The binder covers a surface of the bacterial ribosomal silencing factor RsfS where a β-sheet meets a helical segment. Aliphatic and aromatic side chains from both elements form a largely nonpolar patch, bordered by acidic residues from the strands and a neighbouring loop.

The target sequence is: MTNLATKNSDNLREIILEGLSDGKASDLKVFEVRDLTTIADYMVIATGTSTRQVKALSQRVSTLVKDAGYLVHGIEGEIGYEWVLVDVGDVLVHIMHPDTRAFYQLERLWESHVGT

The starting binder is a nanobody (VHH) with the sequence: QVQLVETGGGLVQAGGSLRLSCAASGRTALFLPMAWFRQAPGTEREFVALIPPVGNTYYADSVKGRFVISRDNDKNMAYLQMNSLKSEDTAIYYCGAVLPIREDEIGDPDKYSYWGQGTQVTVSS

In silico complex, binder last:
Amino acid sequence: MTNLATKNSDNLREIILEGLSDGKASDLKVFEVRDLTTIADYMVIATGTSTRQVKALSQRVSTLVKDAGYLVHGIEGEIGYEWVLVDVGDVLVHIMHPDTRAFYQLERLWESHVGT
Amino acid sequence: QVQLVETGGGLVQAGGSLRLSCAASGRTALFLPMAWFRQAPGTEREFVALIPPVGNTYYADSVKGRFVISRDNDKNMAYLQMNSLKSEDTAIYYCGAVLPIREDEIGDPDKYSYWGQGTQVTVSS
């Protein structure tokens, strides 16, 4: 049974995923992290194929979540746009250039099993 | 938004050891690559080591084999274990952080977004 706080973060997640998909982000991954950290319920990682697309995706996400009534707590990486972190409280959104994503392998923070 | 606080500096005899700590606070601190730099009087801030939240560590040639950088992501802490200390290791040590950092930019202090206030390390002969 989903409580109100969980339903609220699920709705936020869906708004963000739809916005990233509409912006043609690639390699979308969603991690449910509420049991792994206290800072968020979900981490979303997406790829923009250029710094221009990374910027556009970050602006799209920020606008969509603000228009839906959510607070953007902060944005990191707005200088170079190789990796932008949009902090929407219950959802952390990482939008990354492919080279940066491959270098940092950030999704390994949350993976609970050894991959294949 | 991210704050960094260094601790653990002090006076130590040559050949001795010291462990520095950097406490990071802020909602996004978990995701930042963290680095140590040092600065002796009359010199520029010099790269020492970097640890990303996941992946490889990096060291300056002058400290390889003597210093070990580590990280506790649960506590948002980075550590610098300094062994076999020499007089030329005397400096103010600064913790820095950035999102993102390219491998060829690791040694450039101008690329880092956040800095602590520094902690003094003095190695006596």

Numbering is sequential along each chain and follows no antibody scheme. At the outset, the binder's CDR1 reaches across the sheet to the target loop carrying I39, CDR2 lies against the helical segment around target Y104, and CDR3 spans target E76, W83 and F103. All structures and binding effects described here are computed estimates, and only experiments could confirm them. Each step is compared with the working design, the best found so far, and its substitutions are carried forward only if the variant outperforms that design.

## Step 1: Positions 27 and 31

The R27→M/F31→M variant underperforms the starting design in silico. Binder R27 forms a salt bridge with target D87 and hydrogen bonds to the target backbone at I39 and G89, whereas methionine keeps only the packing against target H73. At position 31, methionine still meets target I39, M43 and H94 but loses L85, L92, L106, L109 and W110. Either loss could account for the result.

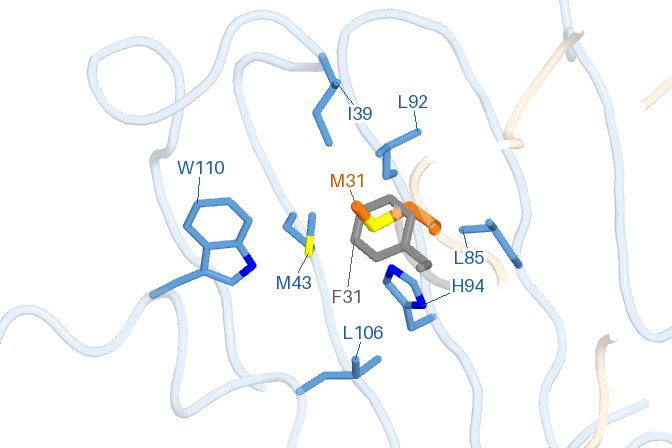
F31→M is shown with the old side chain in gray, the new one in orange, and target residues including I39, M43 and H94 in blue. These views use one predicted model apiece and draw its polar contacts as dashes; the text follows the consensus of the predictions, so the two can differ.

## Step 2: Positions 30 and 31

L30→Q/F31→L performs on a par with the starting design in silico and is not adopted. Binder Q30 stays against target I39 and adds a hydrogen bond to target T37, while L31 keeps only target W110 among the phenylalanine's partners. The new bond may offset the lost packing, or the aromatic ring may matter less than its contacts suggest.

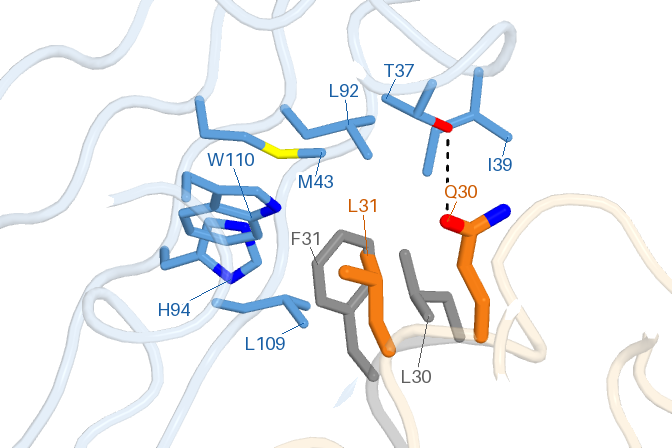
F31→L and L30→Q appear with target residues including T37, I39 and W110.

## Step 3: Positions 103 and 113

With E103→F/S113→R, the binder outperforms the starting design in silico and becomes the working design. Binder S113 has no stable partner, but arginine forms a salt bridge with target E76. Binder position 103 rests against target F103 both before and after. Each substitution makes the binder's net charge more positive, which plausibly suits the acidic border of the site, although their contributions cannot be separated.

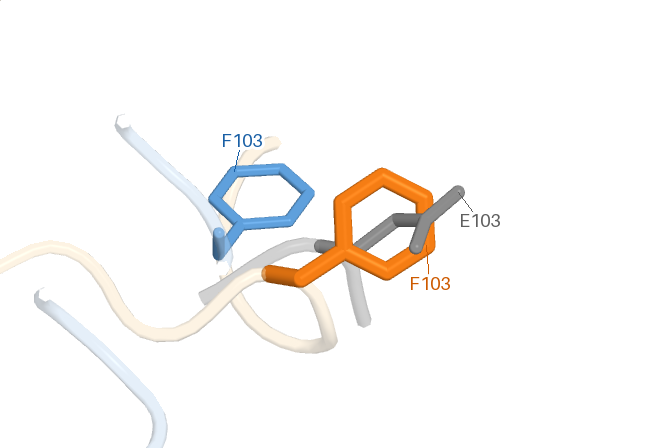
The binder's E103→F is shown beside target F103.

## Step 4: Positions 32 and 103

L32→F/F103→P outperforms the working design in silico, and both substitutions are retained. Binder F32 lies against target E76, where leucine makes no lasting contact, and proline preserves the contact with target F103, so a large ring seems unnecessary at binder position 103. Binder L30 also gains target W110, and binder I101 gains target E82, suggesting that the loops settle differently.

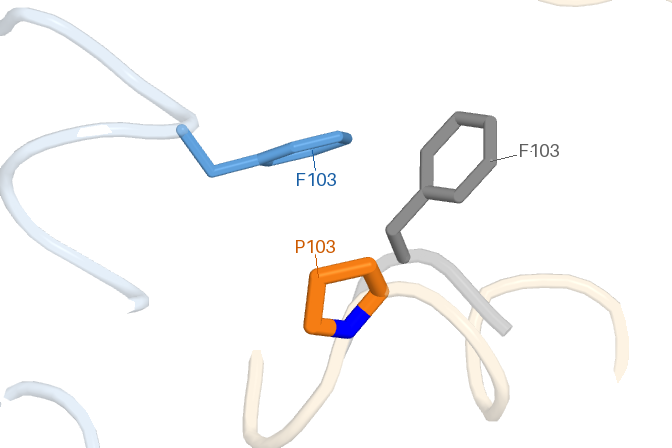
The binder's F103→P is shown beside target F103.

## Step 5: Positions 27, 30, 55 and 99

R27→K/L30→S/G55→I/L99→P underperforms by a wide margin in silico. Lysine preserves the arginine's salt bridge and backbone hydrogen bonds, and binder I55 gains target Q105. However, serine gives up nearly all of L30's packing against target I39, L109 and W110, while proline at 99 exchanges target E76 and L85 for G77. Removal of the leucines is a likely cause, though replacing glycine and introducing proline could also strain the loops.

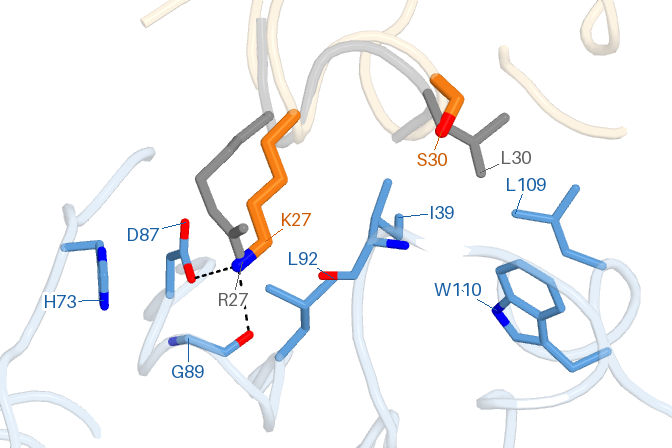
R27→K and L30→S appear with target residues including I39, D87, G89 and W110.

## Step 6: Positions 53 and 58

The CDR2 pair P53→Y/Y58→L substantially underperforms in silico. Binder Y53 engages target L106 and L109, which proline only grazes, but L58 scarcely reaches target F103. In CDR1, L30 loses target W110 and F31 loses target L109. The bulky tyrosine may therefore make its contacts at the expense of the neighbouring loop.

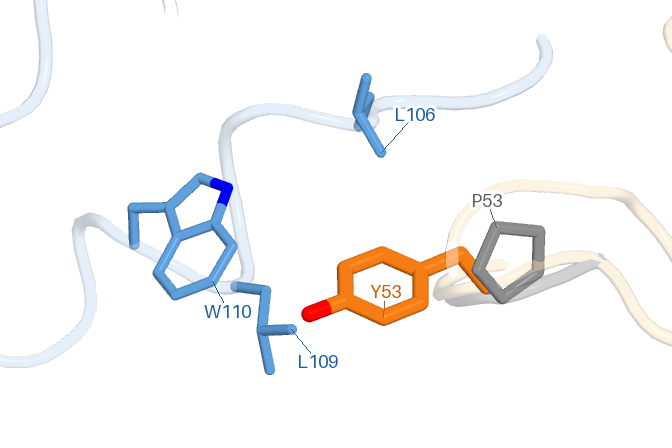
P53→Y is drawn with target L106, L109 and W110.

## Step 7: Positions 99 and 100

In silico, L99→H/P100→Y strongly underperforms the working design. Histidine keeps the leucine's partners and hydrogen bonds to target W83, while tyrosine extends the proline's packing to target E82 and T100 and hydrogen bonds to the former. These local gains do not explain the outcome. Burying polar groups may be costly, and binder P52 and Y58 lose their contacts with target Y104 and F103, respectively.

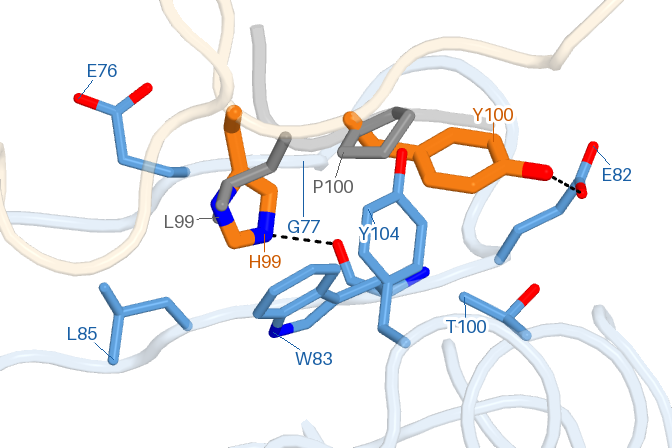
L99→H and P100→Y appear with target residues including E82, W83, L85 and Y104.

## Step 8: Positions 27, 30, 32 and 100

Combining R27→E/L30→A/F32→Y/P100→N gives a binder that greatly underperforms in silico. Glutamate puts a negative charge beside target D87, replacing a salt bridge with probable repulsion, and alanine is too short to maintain the packing of binder L30. New hydrogen bonds, from Y32 to target E76 and from N100 to the backbone of target I79, apparently fail to compensate.

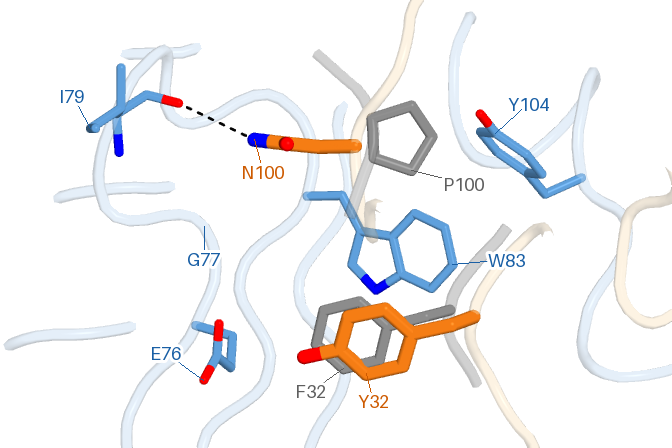
P100→N and F32→Y are shown with target residues including E76, I79 and W83.

## Step 9: Positions 27 and 32

R27→W/F32→Q underperforms heavily in silico. Tryptophan spreads over target G74, I75, E76, L85 and D87, but lacks the arginine's salt bridge and backbone hydrogen bonds. Glutamine at 32 loses the contact with target E76. Broader packing seems a poor exchange for these interactions, although neither substitution can be blamed alone.

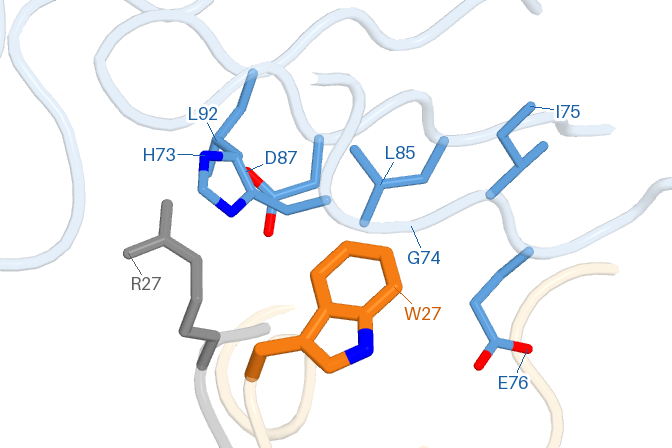
R27→W is drawn with target residues including G74, I75, E76, L85 and D87.

## Step 10: Positions 30, 31, 52 and 99

The variant carrying L30→I/F31→I/P52→N/L99→F markedly underperforms in silico. Binder I30 only brushes target I39, and I31 meets target L85 and H94 while losing M43, L92, L109 and W110. Binder N52 retains target Y104, and F99 adds target G77 to the leucine's partners. The losses centre on CDR1, where β-branched side chains may fit poorly despite being hydrophobic.

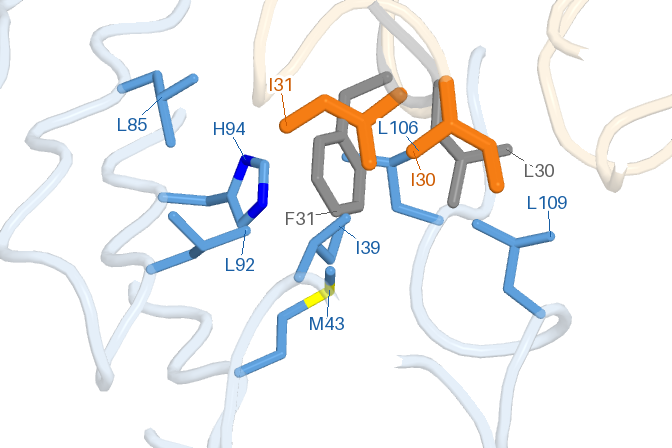
F31→I and L30→I appear with target residues including I39, M43, L85 and H94.

## Step 11: Positions 100 and 102

P100→F/R102→P underperforms the working design in silico. Phenylalanine keeps target W83 and Y104 and also reaches target E82 and T100. Proline at 102 loses the arginine's contact with target E82, and binder I101 loses that partner too. Removing a positive charge near this glutamate, or restricting the backbone, may outweigh the added packing.

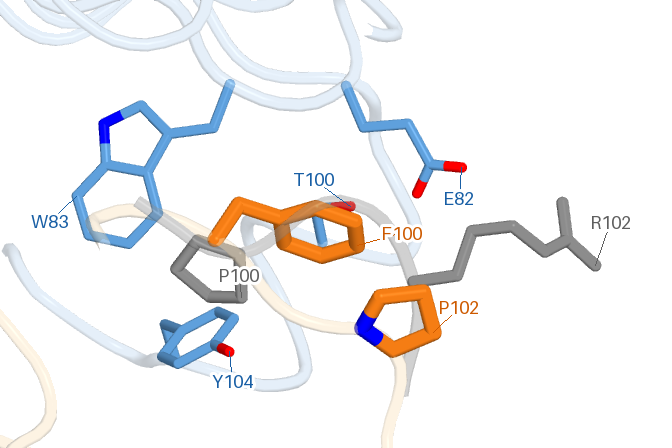
P100→F and R102→P are shown with target E82, W83, T100 and Y104.

## Step 12: Positions 28 and 58

With T28→K/Y58→I, the binder underperforms in silico. Lysine keeps the threonine's contacts with target L85 and D87 and adds a salt bridge to target E76, while isoleucine still touches target F103. Apart from binder I101 losing target E82, the contacts offer little explanation.

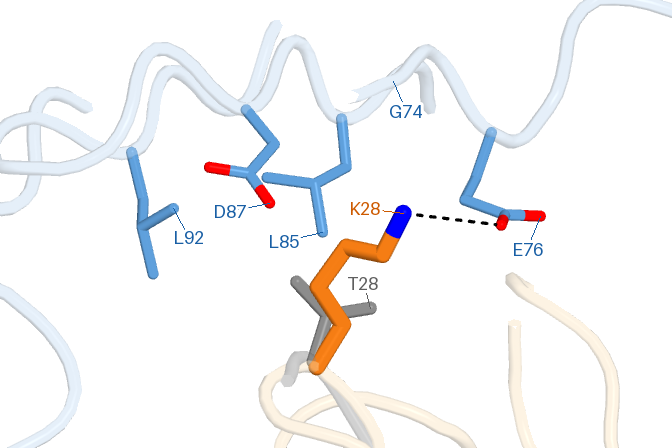
T28→K is drawn with target residues including E76, L85 and D87.

## Step 13: Positions 27 and 31

R27→Q/F31→I underperforms by a large margin in silico. Neutral glutamine makes no persistent contact in place of the arginine's polar network, and isoleucine touches only target L85, leaving the cluster around target M43, H94 and W110. Binder T28 also loses target D87, consistent with a general loosening of CDR1.

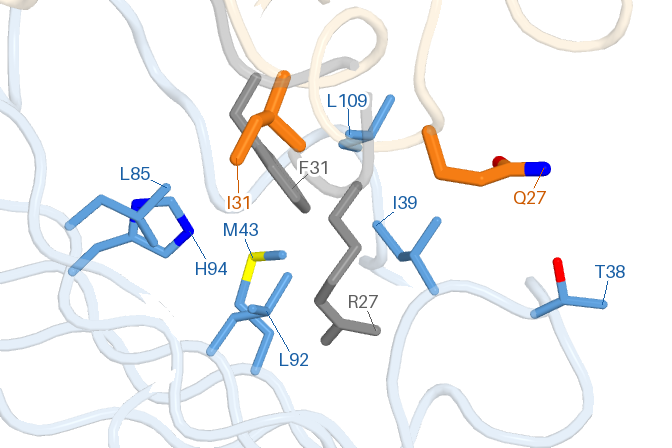
F31→I and R27→Q appear with target residues including I39, M43, L85 and H94.

## Step 14: Positions 31, 32, 58 and 101

In silico, F31→H/F32→N/Y58→Q/I101→L greatly underperforms. Histidine retains target M43 and H94 but loses L92, L109 and W110, and asparagine hardly reaches target E76. Binder Q58 still meets target F103, whereas L101 gives up the isoleucine's contacts with target G80 and E82. Smaller, more polar side chains in CDR1 plausibly contribute, but the changes span all three loops.

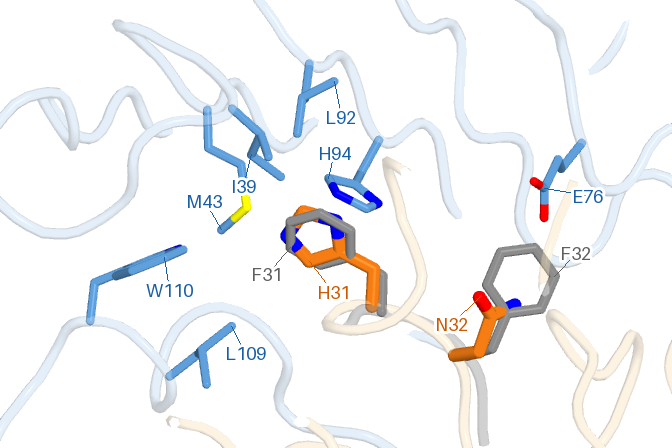
F31→H and F32→N are shown with target residues including M43, E76, H94 and W110.

## Step 15: Positions 33, 52, 58 and 100

P33→N/P52→T/Y58→F/P100→F outperforms the working design in silico, and all four substitutions are carried forward. Asparagine gives up the proline's contact with target W83 but adds a hydrogen bond to target Y104. Binder T52 and F58 maintain the contacts with target Y104 and F103, respectively, and binder P53 now lies against target Y104 and L106. Binder F100 adds target E82 and T100 as in step 11, this time with binder R102 still present. Closer enclosure of target Y104 may underlie the gain.

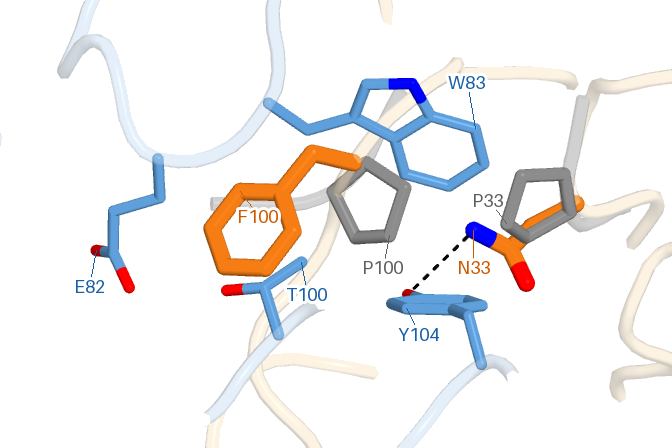
P100→F and P33→N appear with target E82, W83, T100 and Y104.

## Step 16: Positions 28, 52, 102 and 113

T28→V/T52→W/R102→N/R113→H strongly underperforms the new working design in silico. Valine keeps the partners of binder T28. Tryptophan reaches target F103, but binder F58 loses that contact and binder P53 loses target Y104. The salt bridges from R102 to target E82 and from R113 to target E76 both disappear, a likely cost alongside possible crowding in CDR2.

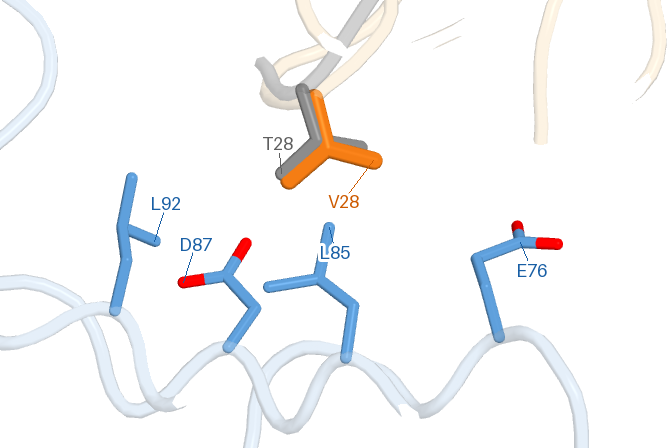
T28→V is drawn with target E76, L85, D87 and L92.

## Step 17: Positions 33 and 58

N33→S/F58→Y roughly matches the working design in silico and is not retained. Serine loses the hydrogen bond to target Y104, and tyrosine makes only marginal contact with target F103. This tolerance suggests that the gain in step 15 owes more to binder T52, F100 or the removal of P33 than to N33 or F58 specifically.

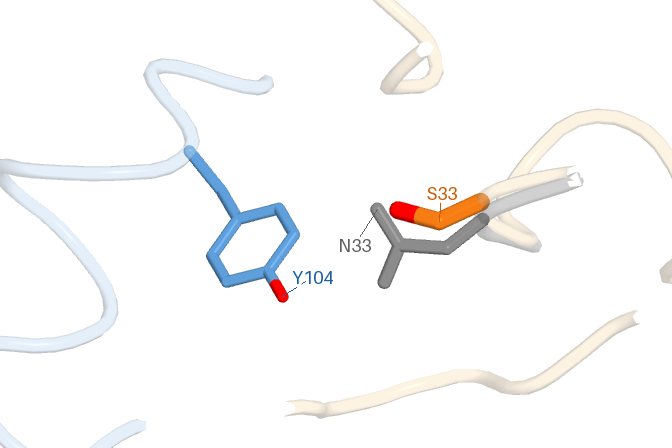
N33→S is shown beside target Y104.

## The resulting design and its interface

The best design overall is that of step 15, which far outperforms the starting nanobody in silico and has a confidently predicted interface. Relative to the start, it carries L32→F/P33→N/P52→T/Y58→F/P100→F/E103→P/S113→R.

Its sequence is: QVQLVETGGGLVQAGGSLRLSCAASGRTALFFNMAWFRQAPGTEREFVALITPVGNTFYADSVKGRFVISRDNDKNMAYLQMNSLKSEDTAIYYCGAVLFIRPDEIGDPDKYRYWGQGTQVTVSS

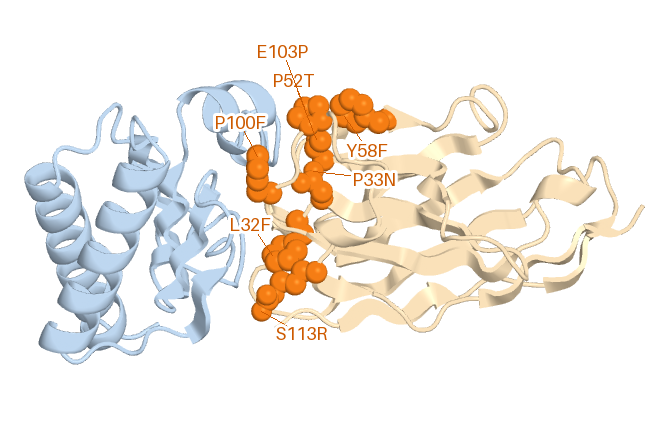
The whole final complex is shown with the target in pale blue, the binder in pale orange, and side chains that differ from the start as orange spheres.

Because every step changes several residues, preferences at single positions remain inferences. The predictions favor a binder that meets the acidic border with positive charge, through arginines at 27, 102 and 113 paired with target D87, E82 and E76, respectively. Within that border they favor nonpolar side chains of suitable shape: leucine at 30 against target I39, phenylalanine at 31 among target M43, L92, H94 and W110, and leucine at 99 with phenylalanine at 100 around target W83. Phenylalanine at 32 covers target E76, and compact residues at 52 and 53 suit the surface around target Y104.

Binder positions 33 and 103 appear more permissive, 58 accepts phenylalanine or tyrosine, and leucine at 31 is tolerated alongside glutamine at 30. The predictions disfavor variants that neutralize or reverse the arginines' charges, place short or β-branched residues at 30 and 31, put bulky rings at 52 or 53, or bring polar side chains to 99 and 100, even when those variants make new contacts.